The starting design is a helical minibinder of 94 residues that lays its first and third helices against a sulfur carrier protein from Alphaproteobacteria.

Target sequence: MQIDLNGQPTVTLAATLAQLIAERGLDAASVATAVNGEFVPRGLRDGTALTPGTRIEILSPMQGG

Starting binder: SAAQIAELVRSLRAIAMKLIRKFAEKTGGKFDEFVEKLKKGVERLVKELRAADKAGRIRIEAMLIEIVHTLSDGLEGKISPEETARRIRAVLAQ

Co-folded model of the target and the binder:
Amino acid sequence: MQIDLNGQPTVTLAATLAQLIAERGLDAASVATAVNGEFVPRGLRDGTALTPGTRIEILSPMQGG
Amino acid sequence: SAAQIAELVRSLRAIAMKLIRKFAEKTGGKFDEFVEKLKKGVERLVKELRAADKAGRIRIEAMLIEIVHTLSDGLEGKISPEETARRIRAVLAQ
Repeated sequence: MQIDLNGQPTVTLAATLAQLIAERGLDAASVATAVNGEFVPRGLRDGTALTPGTRIEILSPMQGG
Repeated sequence: SAAQIAELVRSLRAIAMKLIRKFAEKTGGKFDEFVEKLKKGVERLVKELRAADKAGRIRIEAMLIEIVHTLSDGLEGKISPEETARRIRAVLAQ
């Protein structure tokens, strides 16, 4: 599906926010995330489904690997 | 890219301000002095982040992310409002 990740059109196989973080190789403990402008606590990421066109922000102090 | 970093900074600030507002509402004005200092602290960190080199931006982003997670923990009831304020004051004193 296509989502908006940090302002960039992105194709993903992830179904949840937690899966997206893992797909991108990010340290889940070190990032902050929001979906459609609403902060998602770490414990709710597994239950946060993604749909086409979802606007996702993953805020990391380190650029990917 | 510089444009992607600027967008992330705007997003991080917006998220932090929303969580600060929720914290102020949940505490019913009992932490107004802390809330005002925190708002100023977030604005200061955002301003410094925009002026910082790459290493400085990474450090300040980590500070802002820690503030956001601490506010979230407080709003979820994992830590008290008093503990929330204490931890965030420590971050801002760095």

Along helix 1, Leu8 and Leu12 rest on the target's Leu59, Ser11 hydrogen-bonds to its Glu57, and Lys18 and Lys22 pair with its Glu38. Along helix 3, Ile58, Glu61, Ala62 and Ile65 gather around the target's Pro61, while His69 hydrogen-bonds to the backbone of its Val31. Both helices meet the target's Phe39, through Ile15, Leu19, Val68, His69 and Ser72.

All structures here, and all gains or losses in binding, are computed rather than measured. Each binder mutant is compared with the reference, the best design up to that point.

The first mutant has tryptophan in place of Val68 and is predicted to bind more weakly than the starting design. Valine lies against the target's Phe39, whereas the mutant cannot be placed reliably on the target. The large indole may be hard to accommodate.

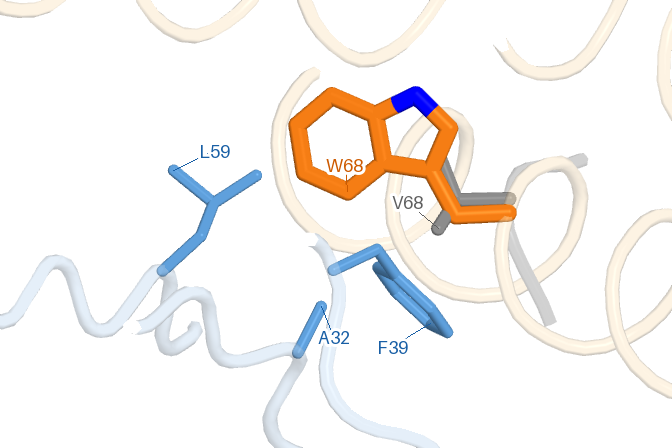
Tryptophan in place of Val68 near target Ala32, Phe39 and Leu59, with the old side chain gray, the new one orange and target residues blue. In every panel, a dashed line is a polar contact in that particular model; the text counts only contacts that most of the models share.

Arginine in place of Ala62, together with tryptophan in place of His69, appears in the model to impair binding severely. Alanine touches the target's Pro61, and histidine adds packing against target Phe39 and Arg42 to its hydrogen bond. The mutant's position is uncertain, and the loss cannot be assigned to either mutation.

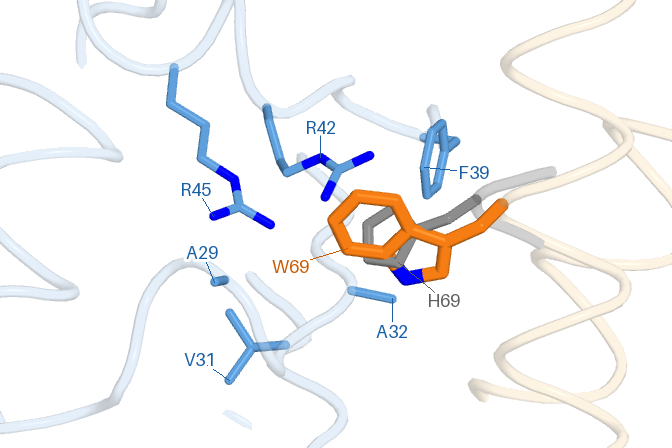
Tryptophan in place of His69, with target Val31, Phe39 and Arg42.

In this binder, phenylalanine in place of His69 greatly reduces predicted binding. Again no dependable complex emerges. Phenylalanine is aromatic but has no ring nitrogen, so it cannot reproduce the hydrogen bond to the target's Val31, a plausible part of the cost.

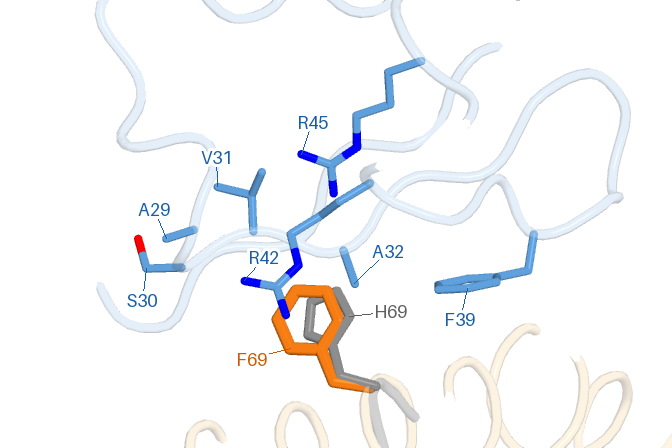
Phenylalanine in place of His69, with target Val31, Ala32, Phe39 and Arg42.

The mutant with arginine in place of Ala14 is predicted to bind more tightly than the reference. Alanine at this helix 1 position has no lasting contact with the target. Arginine reaches across to hydrogen-bond with the backbone of target Gly37 and form a salt bridge with target Glu57. These gains seem to outweigh the nearby positive charge of target Arg55 and the loss of packing by binder Leu8 on target Asn6 and binder Ile15 on target Ala34. This mutant becomes the reference.

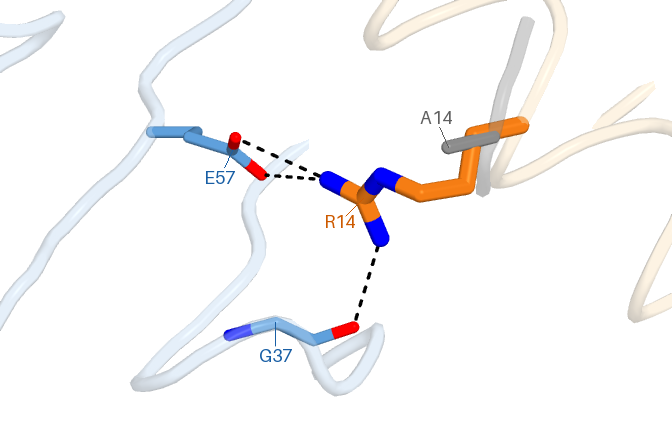
Arginine in place of Ala14, with target Gly37 and Glu57.

On this background, phenylalanine in place of His69 is expected to impair binding severely. This time the ring can be located, lying against target Val31, Ala32, Phe39 and Arg42. The backbone hydrogen bond is gone, as is a salt bridge that the reference makes from binder Asp73 to target Arg42. Broader nonpolar contact seems a poor substitute for these polar links.

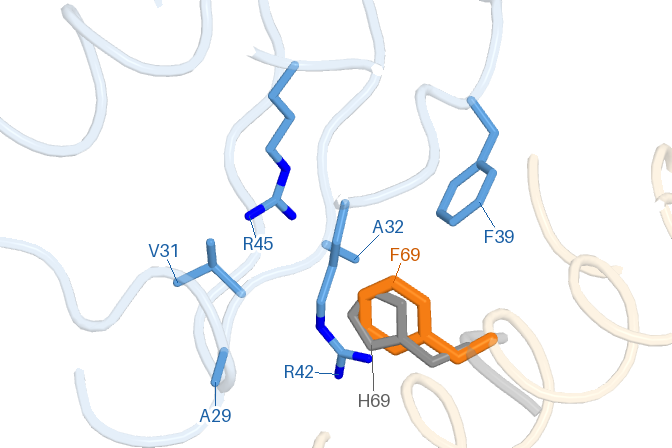
Phenylalanine in place of His69, near target Val31, Ala32, Phe39 and Arg42.

Combining asparagine in place of Arg14 with tryptophan in place of Val68 sharply reduces computed binding. Asparagine gives up the links to target Gly37 and Glu57, while tryptophan spreads beyond target Phe39 to Ala32 and Leu59. Binder Ile15 and Lys22 regain target Ala34 and Glu38, respectively, but binder Asp73 loses its salt bridge. Both mutations may contribute to the decline.

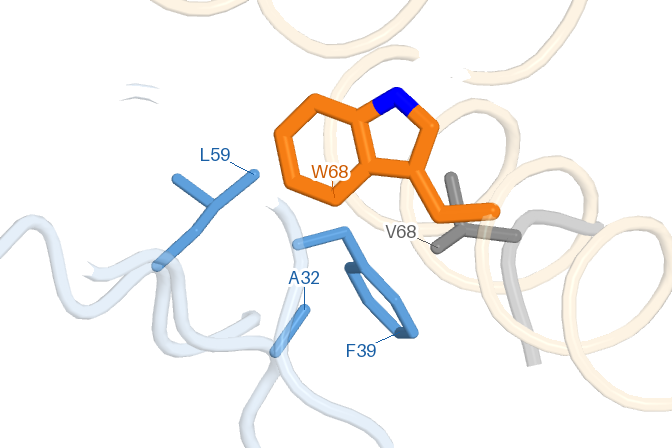
Tryptophan in place of Val68, beside target Ala32, Phe39 and Leu59.

With threonine in place of Glu61, the mutant is predicted to bind far more tightly than the reference. Both side chains touch the target's Pro61. Glutamate's hydrogen bond to the backbone of target Met62 disappears, and binder Ile65 gains contact with target Val31. A compact, uncharged residue may let helix 3 settle better against this loop, although the contacts hardly explain so large a gain. Thr61 joins Arg14 in the reference.

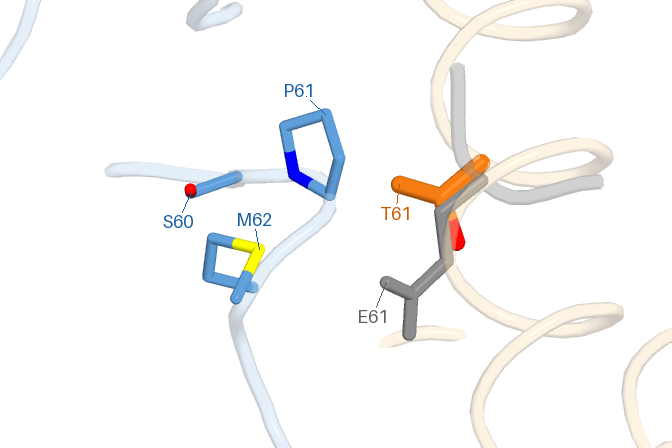
Threonine in place of Glu61, with target Ser60, Pro61 and Met62.

Phenylalanine in place of His69, paired with valine in place of Ser72, appears in the calculation to impair binding greatly. In the reference, histidine engages target Val31 and Arg42, and serine, a helical turn away, touches target Phe39. The mutant has no trustworthy bound arrangement. Since phenylalanine is already costly alone, little can be concluded about valine.

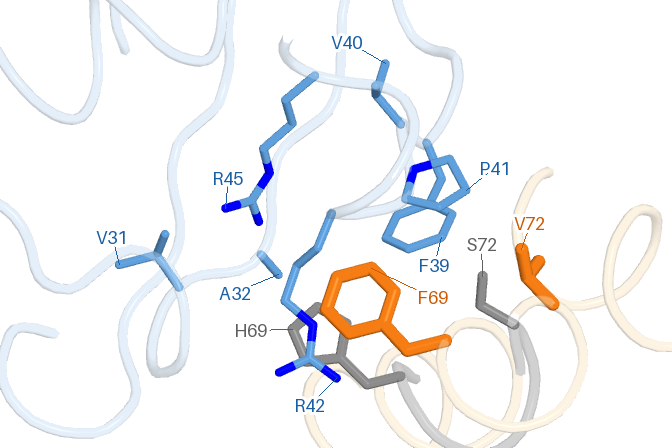
Phenylalanine in place of His69 and valine in place of Ser72, with target Val31, Phe39, Pro41 and Arg42.

On helix 1, tyrosine in place of Leu19 strongly reduces predicted binding. Either residue sits against the target's Phe39, so the contacts leave the result unexplained. Leucine's branched aliphatic shape may fit here better than a longer, rigid ring bearing a hydroxyl.

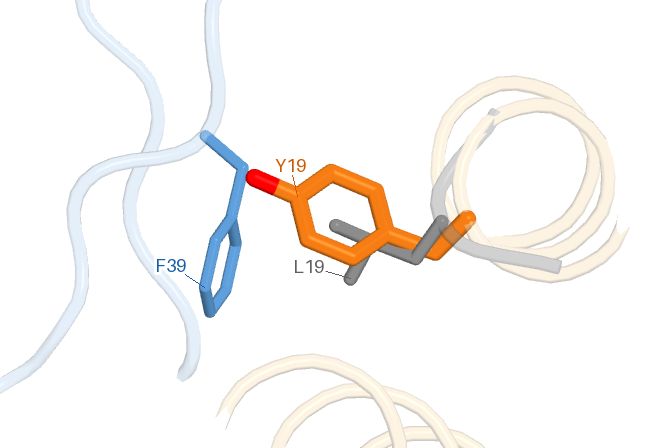
Tyrosine in place of Leu19, with target Phe39.

The mutant carrying phenylalanine in place of His69 and glycine in place of Ser72 is predicted to bind far more weakly than the reference. Phenylalanine touches target Val31, Ala32 and Arg42 without the hydrogen bond, and glycine only grazes target Phe39. Binder Ile58 and Ile65 lose target Met62 and Val31, respectively, although binder Lys22 pairs with target Glu38. Glycine can also loosen a helix, but its share of the loss is unknown.

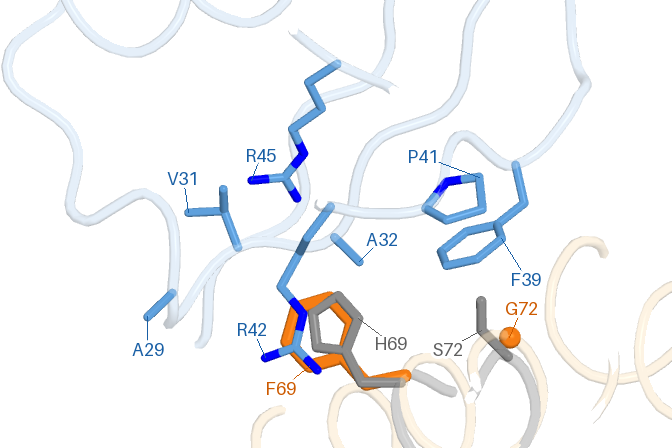
Phenylalanine in place of His69 and glycine in place of Ser72, with target Val31, Ala32, Phe39 and Arg42.

Tryptophan in place of His69, taken alone, is expected to impair binding severely. Yet it keeps the hydrogen bond to target Val31 and extends its packing to target Ala29, Ser30 and Phe39. Elsewhere, binder Lys22 gains a salt bridge to target Glu38, while binder Glu7 comes near the like charge of target Glu57. The hydrogen bond is apparently not sufficient, and the size of the ring that presents it probably matters too.

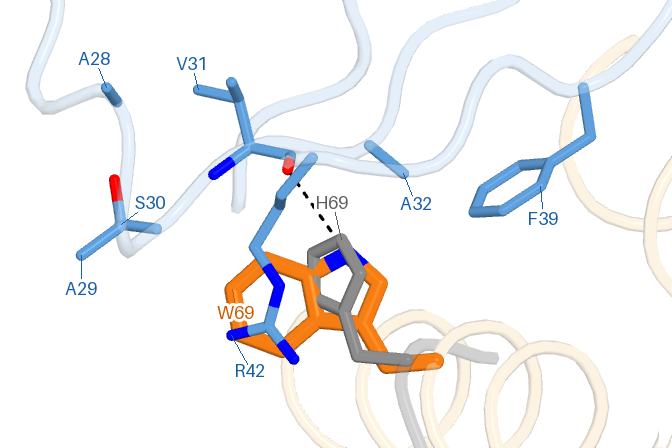
Tryptophan in place of His69, with target Ala29, Ser30, Val31, Phe39 and Arg42.

Farther along helix 3, tyrosine in place of Glu76 leaves predicted binding about the same. It keeps glutamate's contact with target Pro41 and also reaches target Leu44. This edge of the interface seems to tolerate the ring without rewarding it, and the reference retains Glu76.

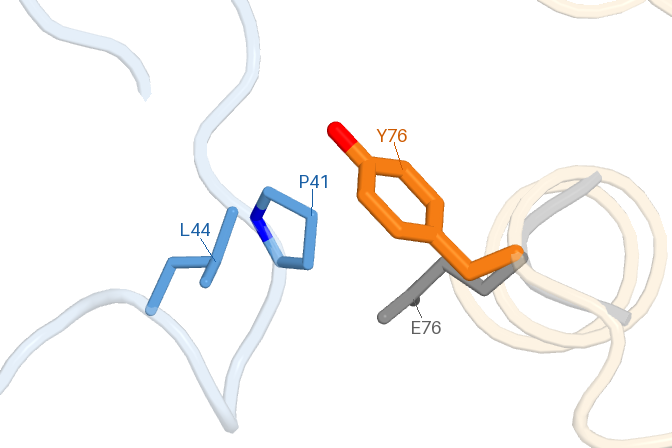
Tyrosine in place of Glu76, with target Pro41 and Leu44.

Against the reference, the mutant with glutamine in place of His69 is computed to bind more weakly. Glutamine preserves the backbone hydrogen bond to target Val31 and the packing on target Arg42, and even hydrogen-bonds to that arginine. The contacts do not account for the loss, though a flexible chain may cost more to hold in position than histidine's compact ring.

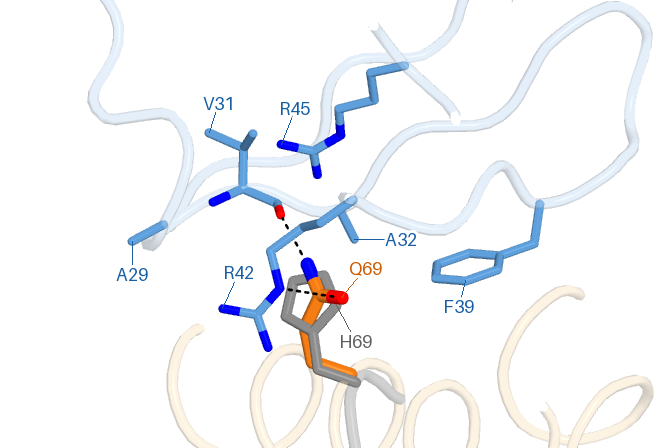
Glutamine in place of His69, with target Val31 and Arg42.

Tryptophan in place of Asp73 appears to impair modelled binding. Aspartate forms a salt bridge with the target's Arg42, whereas tryptophan finds no steady partner on the target. The missing charge pair is the likely cause.

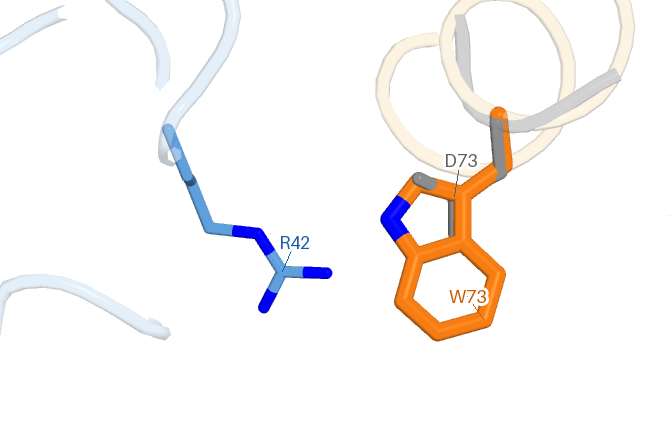
Tryptophan in place of Asp73, with target Arg42.

As a single mutation, asparagine in place of Arg14 reduces predicted binding. The contacts with target Gly37 and Glu57 vanish, and binder Ile65 no longer touches target Val31. Polarity alone seems inadequate here, since asparagine lacks both the reach and the charge of arginine.

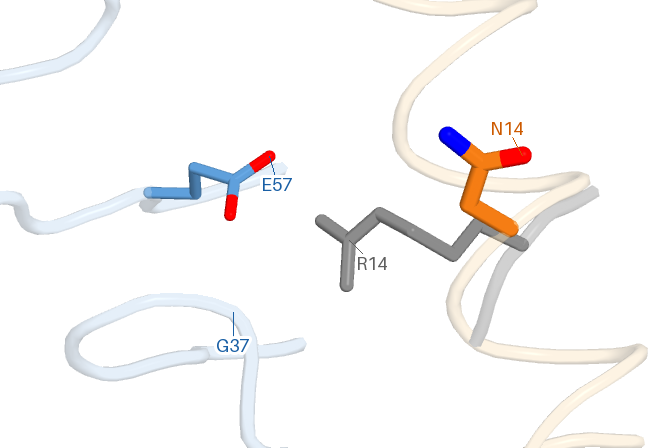
Asparagine in place of Arg14, with target Gly37 and Glu57.

The mutant with arginine in place of Glu7 and isoleucine in place of Val68 is predicted to bind more tightly than the reference. Where glutamate has no persistent contact, arginine lies against the target's Asn6 and hydrogen-bonds to its backbone. Isoleucine keeps valine's contact with target Phe39 using a slightly larger aliphatic side chain. Either or both may supply the gain, and both pass into the reference.

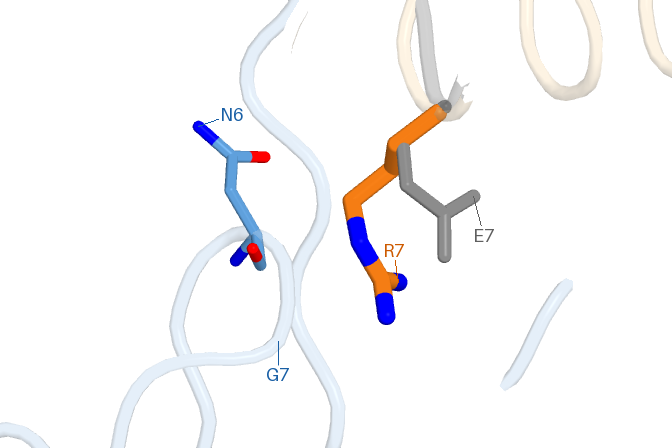
Arginine in place of Glu7, with target Asn6 and Gly7.

In this binder, lysine in place of Ala62 does not appreciably alter predicted binding. Like alanine, it touches the target's Pro61, and its charge finds no partner. The extra length seems to be tolerated but unused, so Ala62 stays.

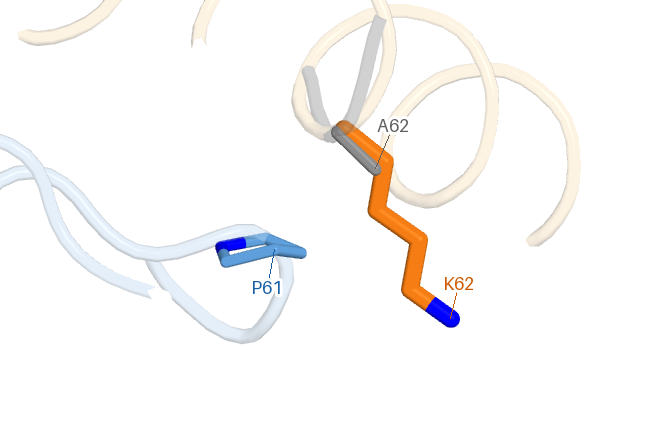
Lysine in place of Ala62, with target Pro61.

The best design of the series carries arginine in place of Glu7, arginine in place of Ala14, threonine in place of Glu61 and isoleucine in place of Val68. Its interface is modelled with confidence, and it is predicted to bind far better than the starting design.

Final binder: SAAQIARLVRSLRRIAMKLIRKFAEKTGGKFDEFVEKLKKGVERLVKELRAADKAGRIRITAMLIEIIHTLSDGLEGKISPEETARRIRAVLAQ

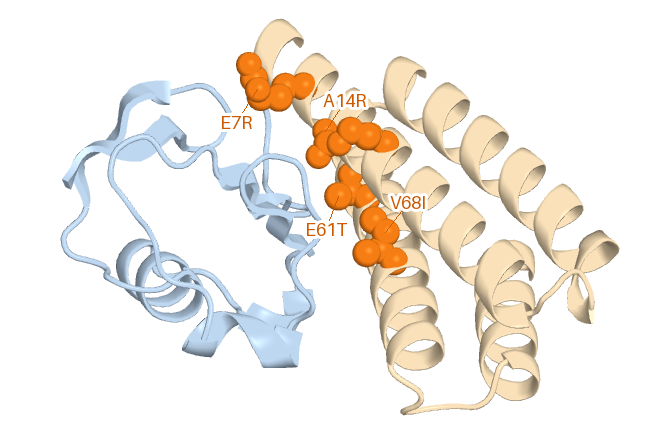
The final complex, with the target pale blue, the binder pale orange and the side chains that differ from the start as orange spheres.

The predictions favor a binder that covers the target's Phe39, Leu59 and Pro61 with small or aliphatic side chains. Binder Ile15, Leu19, Ile68 and Ser72 surround the phenylalanine, Leu8 and Leu12 cover the leucine, and Ile58, Thr61, Ala62 and Ile65 meet the proline. At binder position 61, compact, neutral threonine is strongly preferred to glutamate. Tyrosine at 19 and tryptophan at 68 are disfavored, whereas lysine at 62 and tyrosine at 76 make little difference.

Around this packing, the predictions favor polar groups of the appropriate reach and shape. Binder position 14 prefers a long, positive arginine facing target Glu57, and position 73 an aspartate facing target Arg42. Arginine at binder position 7, beside target Asn6, is supported only in company with Ile68. The most consistent preference is for histidine at binder position 69, where a small polar ring hydrogen-bonds to the backbone of target Val31. Glutamine there lowers predicted binding, and phenylalanine or tryptophan lowers it greatly, even when they touch more of the target.